Mutations in an antibody Fv against peptidyl-tRNA hydrolase

The binder covered the N-terminal tail of peptidyl-tRNA hydrolase, a neighbouring patch of strand, and a charged helix with its flanking loops. All structures and binding outcomes here were computed, and none came from an assay.

Target sequence: MATKKIVQYVAIRKDLSSSLNWPAGAIIAQACHACTAVIVSYRDDPYSVEYTRELDRMHKVVVEVASEEALTKLSEKLAENKMDYKLWIEQPENYPTCLATKPYPRDEISKFFKKFKLYQ

Starting design: VH: QVQLQQSGPELVRPGVSVKISCKGSGHTSTNYEIHWVRQSHVKSLEWIGVIDTLFDNTNYNQRFKGKATMTVDKSSSTAYLELARLTSEDSAIYYCSRESWLYSPDDEYWGQGTTLTVSS VL: DIMLTQSPLSLPVSLGDQASISCRSSQGDPLSNGNNYLEWYLQKPGQSPKLLIYKVSNRASGVPDRFSGSGSGTDFILKISRVEAEDLGVYYCFQSLGDKLTFGGGTKLEIK

Predicted structure:
Amino acid sequence: MATKKIVQYVAIRKDLSSSLNWPAGAIIAQACHACTAVIVSYRDDPYSVEYTRELDRMHKVVVEVASEEALTKLSEKLAENKMDYKLWIEQPENYPTCLATKPYPRDEISKFFKKFKLYQ
Amino acid sequence: QVQLQQSGPELVRPGVSVKISCKGSGHTSTNYEIHWVRQSHVKSLEWIGVIDTLFDNTNYNQRFKGKATMTVDKSSSTAYLELARLTSEDSAIYYCSRESWLYSPDDEYWGQGTTLTVSS
Amino acid sequence: DIMLTQSPLSLPVSLGDQASISCRSSQGDPLSNGNNYLEWYLQKPGQSPKLLIYKVSNRASGVPDRFSGSGSGTDFILKISRVEAEDLGVYYCFQSLGDKLTFGGGTKLEIK
């Protein structure tokens, strides 16, 4: 019984914590930035409208990617397939830290994220 | 081999509660959804609700709110359906169905059914 | 809420006949973009339901190509080009519209 479940995917660099020693709050802020930016940028999109119709029922799948390179490859894959997303570039560091997709039906978007595990 | 094993048949008196179990084995997915469905002579197949292991979210058919309560024990891969204040109209075969969260129509599995008989 | 009306309720056939089963929804999917979440299930006697068709027209793995689904908007059809004995049982349509999930009333496919 497949459900038409609208979700948002968020990919966060794990090396921000494991190698660069970013505090948890700074890492969480990256996801918040990307999510806010993408939902505002695509607020009139039918998927975004459906996703936000019931604000207490919004779902996000948060995955980890190993590095800047892995995040950039994911960004390129999404772009090649014409998927809408926001790649967040943090200042002053000037490198990507995470990305968030526009809301999509889970069966349209989840295939791009299959190899990544949930962020821990 | 992938299986969903449901608890055995129940014969109960009106007014009591019952808890049906659905235990999964052989599955490769760590995040999944469990749907509950009942089948009676009068109404045929009725969708009761769905629970997921990713967000622990529930979505109930409005007709079963206050009647049905769904839970999942992730450590044992066992889902539960509790039915309250039973009447003869709740007599049916109850099915669980499991599918992985990362959408695949080939990963939909059904339990064998649990017969519930409510008689005075 | 959504109502799915199946017709006919019973469909007697001879083996080798073509069969058609109709499912009508009380509501269209405004977000379909061709991605209507309508499914077809077969329940054989004494068995749990099995998925045959998902998203209107896609066959599940292992489902023979004599099964085909079609339709749009509120009207959907399951066709079996040549009925075999293993196809006998009750067919259900199922629709997901947002958080509303509903089965049709069923169509029994049986020998004349």

Residues are numbered sequentially along each chain, not by an antibody scheme, and binder residues are marked VH or VL. In the starting model, target M1 lay between VH and VL, while the CDR loops met the rest of the tail and the surrounding surface.

Mutant 1. VH Y103D, compared with the starting design, produced looser predicted binding. The CDR-H3 tyrosine had rested against target A2, and the mutant could not be placed reliably. A short, charged aspartate was probably a poor substitute for a ring beside that small nonpolar residue.

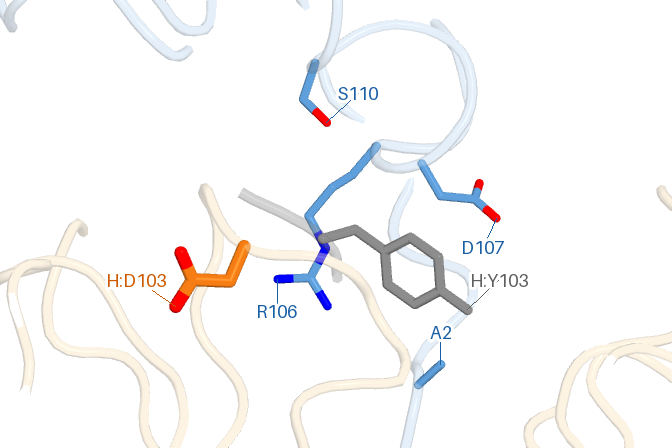
VH Y103D laid onto the earlier pose, with the old side chain gray, the new one orange, and target A2, R106, D107 and S110 blue. The close-ups each come from a single predicted structure, whose polar contacts are dashed; the description keeps to bonds found in a majority of the models.

Mutant 2. The VL D29E and VL Y37H mutant was compared with the starting design, and its predicted binding was judged worse. In CDR-L1, VL D29 had formed a salt bridge with target K4, which the longer glutamate only grazed. VL Y37 had lain across target A2, T3, K4 and D107 and hydrogen-bonded to D107, whereas histidine kept only K4. Either loss could have been responsible.

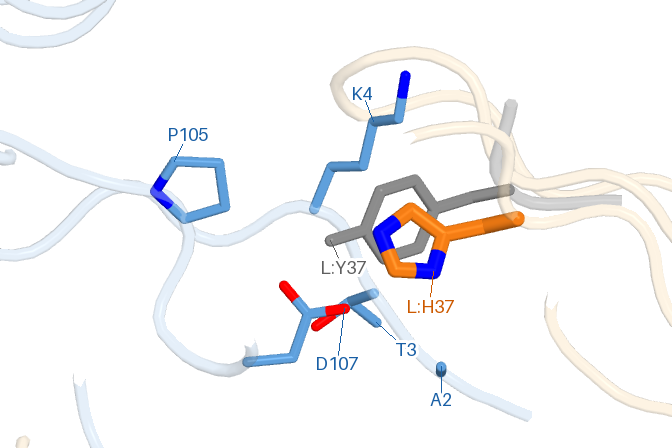
VL Y37H with target A2, T3, K4 and D107.

Mutant 3. With VH Y103L and VH E108N, the binder was predicted to hold the target less tightly. Both lay in CDR-H3, where the tyrosine had touched target A2 and the glutamate had hydrogen-bonded to the backbone of target M1. No dependable pose emerged. The grip on the tail may have suffered through either mutation.

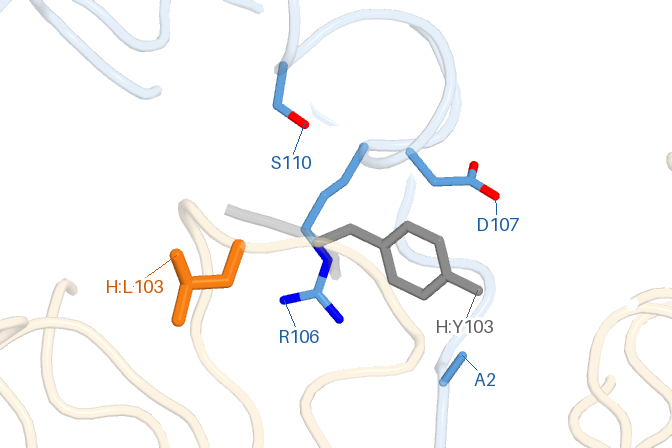
VH Y103L laid onto the earlier pose, near target A2, R106, D107 and S110.

Mutant 4. VH F55D with VL D29E produced far looser predicted binding than the starting design. VH F55 in CDR-H2 had covered target H59, K60 and V61, and VL D29 had paired with target K4. The new contacts were uncertain. Aspartate would offer that strand little nonpolar surface, but its effect was not isolated.

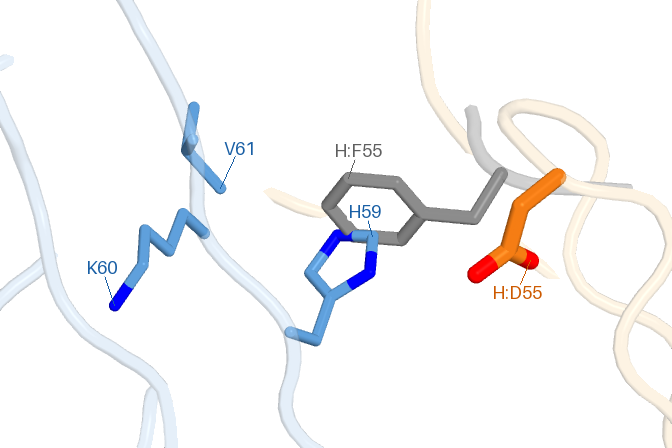
VH F55D with target H59, K60 and V61.

Mutant 5. The VH L54W mutant was set against the starting design, and its computed binding came out worse. The CDR-H2 leucine had made a hydrophobic contact with target L118. The much larger indole may not have fitted, although there was no trustworthy pose to confirm this.

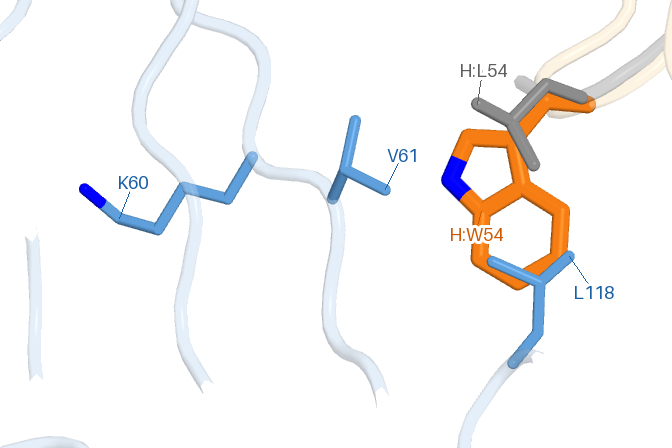
VH L54W with target K60, V61 and L118.

Mutant 6. With VH F55I, the modelled binder appeared to bind about as tightly as before. Isoleucine kept the contacts with target H59 and V61 but not K60, suggesting that a branched hydrophobic side chain could stand in for the ring. Elsewhere, VH H35 lost its hydrogen bond to target M1, and VH Y103 gained contact with that residue. The mutation was not kept.

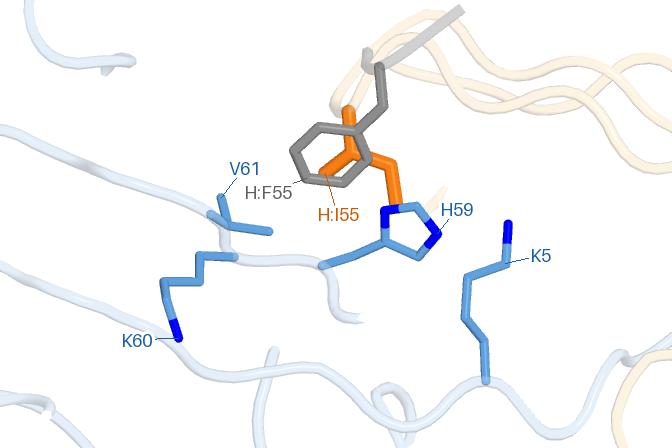
VH F55I with target K5, H59, K60 and V61.

Mutant 7. VH N31I with VH E99N produced tighter predicted binding than the starting design. In CDR-H1, isoleucine only brushed target L118, as asparagine had. In CDR-H3, VH E99 had touched target M1 and hydrogen-bonded to its backbone, while its replacement made no consistent contact. The contacts did not explain the gain, and neither mutation was tested alone. Both were carried forward in the best design so far.

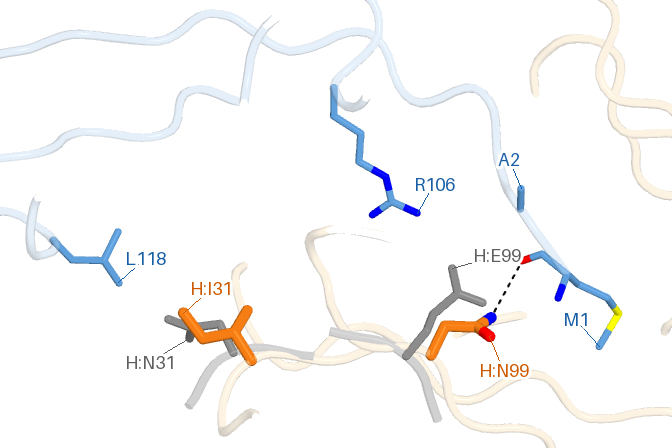
VH E99N and VH N31I with target M1, A2, R106 and L118.

Mutant 8. The VL S96Q mutant was compared with the best design so far, and its predicted binding was judged about equivalent. The CDR-L3 serine had hydrogen-bonded to the backbone of target K4. Glutamine kept that bond, added another to the backbone of target A2, and leaned on T3 and K4. Meanwhile VH E33 traded its salt bridge with target K5 for bonds to T3, so gains and losses may have cancelled. Serine stayed.

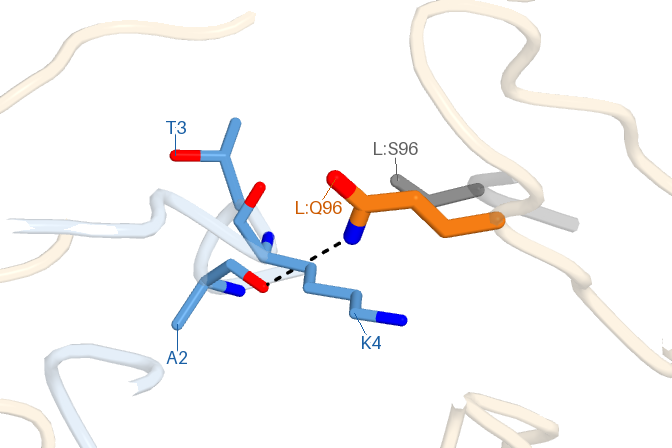
VL S96Q with target A2, T3 and K4.

Mutant 9. With VH Y103D, now made in the updated design, the binder was again predicted to bind less tightly. Tyrosine's packing against target M1 and A2 gave way to a backbone hydrogen bond with target S110, and nearby contacts shifted. The new bond apparently did not make up for losing the ring against the tail.

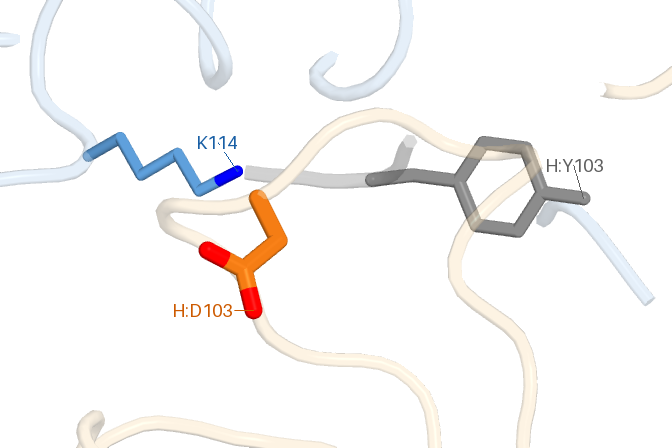
VH Y103D near target K114, with the old binder laid onto the new pose.

Mutant 10. VL Y37R with VL E39M produced far looser predicted binding than the best design so far. These CDR-L1 residues had lined the tail, with tyrosine hydrogen-bonded to target D107 and glutamate to the backbone of target A2. The mutant's placement was unresolved. Adding positive charge and removing negative charge near a lysine-rich tail was plausibly unfavorable.

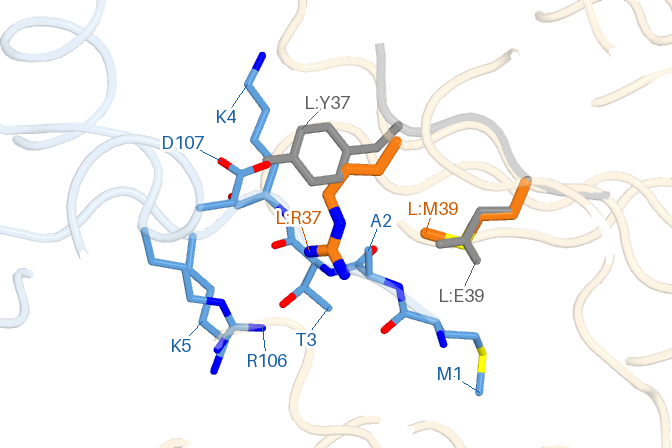
VL Y37R and VL E39M laid onto the earlier pose, with target M1 to K5, R106 and D107.

Mutant 11. The VL L31F mutant was weighed against the best design so far, and its computed binding was much the same. The CDR-L1 leucine had skimmed target K4, P46 and E50, whereas phenylalanine settled against target V49, E50 and R53. Extra packing there seemed to add little, and the mutation was not kept.

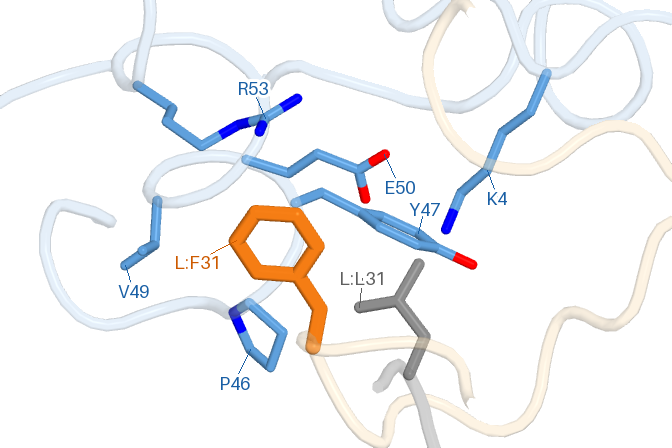
VL L31F with target K4, P46, V49, E50 and R53.

Mutant 12. With VH E33P, the binder was expected to bind far less tightly. The CDR-H1 glutamate had formed salt bridges with target K5 and R106, and the mutant had no reliable pose. Losing the charge was a likely cause, though proline could also have distorted the backbone.

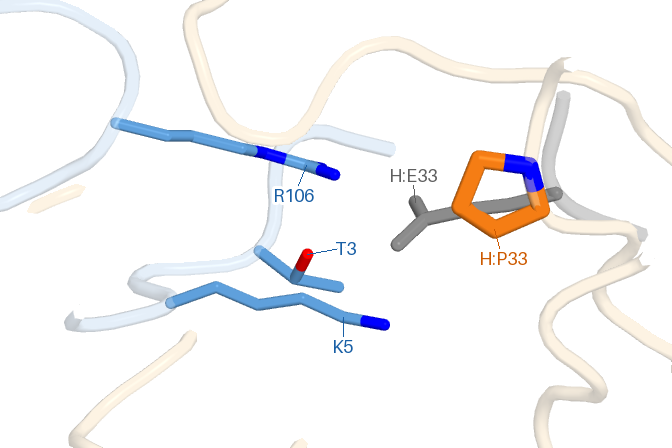
VH E33P laid onto the earlier pose, with target T3, K5 and R106.

Mutant 13. VH F55S with VL Y37V produced far looser predicted binding than the best design so far. The phenylalanine had lain against target H59 and K60, and the tyrosine had spanned the tail and target D107. No pose could be assigned with confidence. The smaller side chains probably gave up packing, in unknown shares, and valine lacked the hydrogen-bonding hydroxyl.

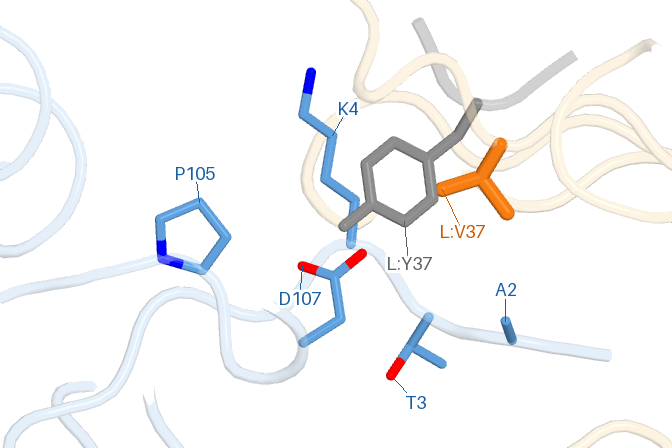
VL Y37V with target A2, T3, K4 and D107.

Mutant 14. The VH E33W and VH Y103L mutant was compared with the best design so far, and its predicted binding was judged far worse. It removed the acid paired with target K5 and R106 and the ring against target M1 and A2. Its own contacts were unresolved. The result fitted a need for the acid, as in mutant 12, without isolating it.

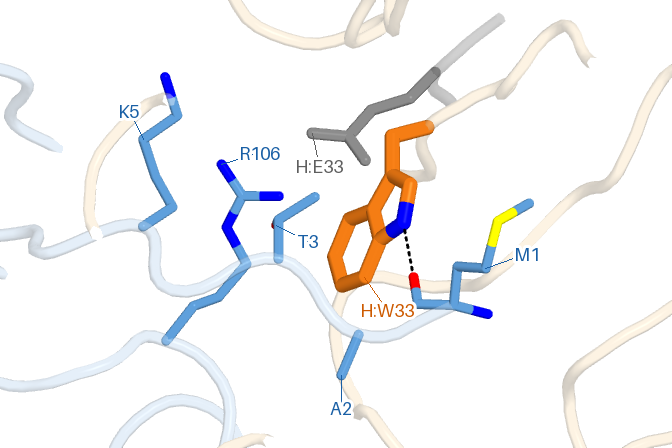
VH E33W with target M1, A2, T3, K5 and R106.

Mutant 15. With VL E39L, the binder was predicted to hold the target far less tightly. Glutamate had touched target M1 and accepted a hydrogen bond from the backbone of target A2, which a leucine side chain cannot do. Although the mutant could not be placed reliably, this suggested a need for a polar partner there, consistent with mutant 10.

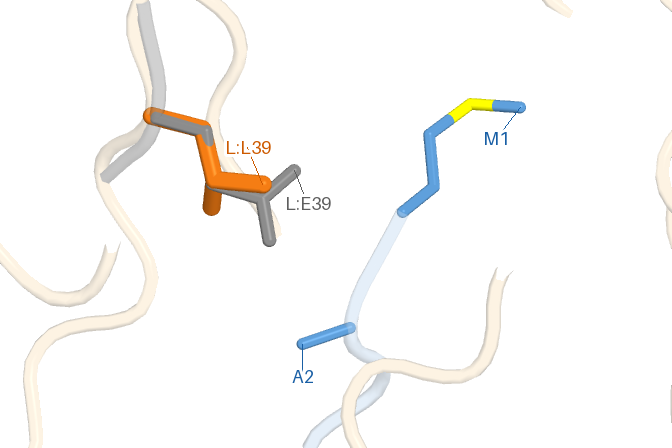
VL E39L laid onto the earlier pose, with target M1 and A2.

Mutant 16. VH N57E, compared with the best design so far, produced tighter predicted binding. The CDR-H2 asparagine had touched and hydrogen-bonded to target H59. Glutamate kept a hydrogen bond there and added a salt bridge with target R57, so its reach and charge probably suited this basic patch. The mutation was carried forward.

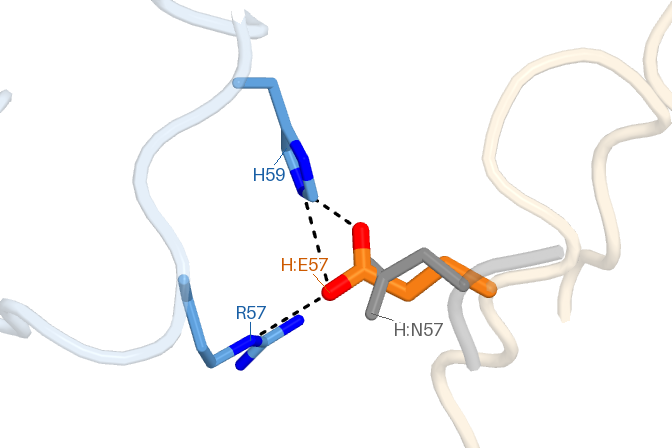
VH N57E with target R57 and H59.

Mutant 17. The VH L102G mutant was set against the best design so far, and its predicted binding was judged far better. The CDR-H3 leucine had pressed against target S110 and K114, whereas glycine made a backbone hydrogen bond to S110. Elsewhere, VH Y103 reached target D107, VH L54 met target V61, and VL K55 paired with target E108. The salt bridges to target K5 and R57 were lost, as was the hydrogen bond from VH H35 to target M1. Removing the side chain may have let the loop settle closer to the helix. The mutation was kept.

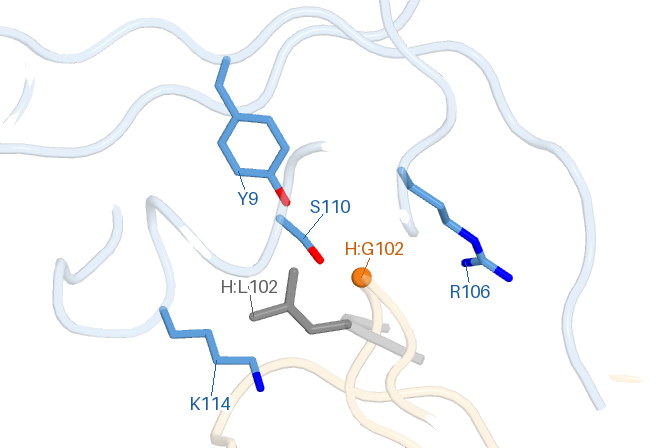
VH L102G with target Y9, R106, S110 and K114.

The best design overall carried VH N31I, N57E, E99N and L102G. Its modelled interface was confident, and its predicted binding was far better than that of the starting design.

Final design: VH: QVQLQQSGPELVRPGVSVKISCKGSGHTSTIYEIHWVRQSHVKSLEWIGVIDTLFDETNYNQRFKGKATMTVDKSSSTAYLELARLTSEDSAIYYCSRNSWGYSPDDEYWGQGTTLTVSS VL: DIMLTQSPLSLPVSLGDQASISCRSSQGDPLSNGNNYLEWYLQKPGQSPKLLIYKVSNRASGVPDRFSGSGSGTDFILKISRVEAEDLGVYYCFQSLGDKLTFGGGTKLEIK

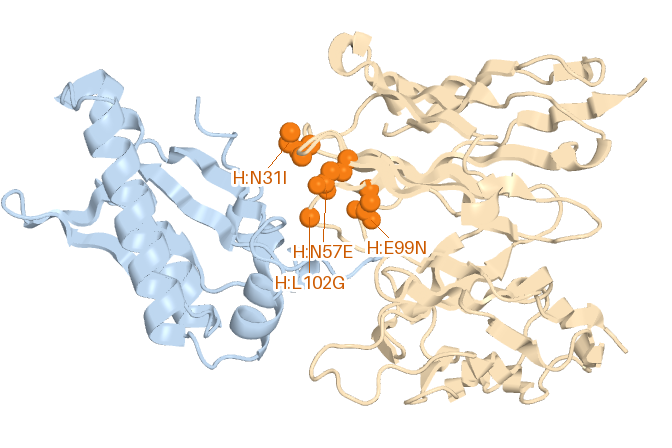
The final complex, with the target pale blue, the binder pale orange, and side chains that differ from the start as orange spheres.

The predictions favored a binder that enclosed target M1 in hydrophobic side chains (VH V37 and W110, VL F94 and F103, none of them varied) and offered the tail's backbone polar partners, notably glutamate at VL 39. They favored tyrosines at VL 37 and VH 103, spanning the tail and target D107, although VL 37 was only changed alongside other positions. Acids were preferred at VH 33, facing target R106, and at VH 57, beside target H59. Phenylalanine or isoleucine suited VH 55, leucine suited VH 54, and glycine at VH 102 was strongly preferred to leucine beside the helix. VH I31 and N99 were favored as a pair. The predictions argued against replacing the acids at VH 33 or VL 39 with nonpolar residues, putting aspartate at VH 103, or enlarging VH 54 to tryptophan, and showed no clear benefit from extra contacts at VL 31 or VL 96.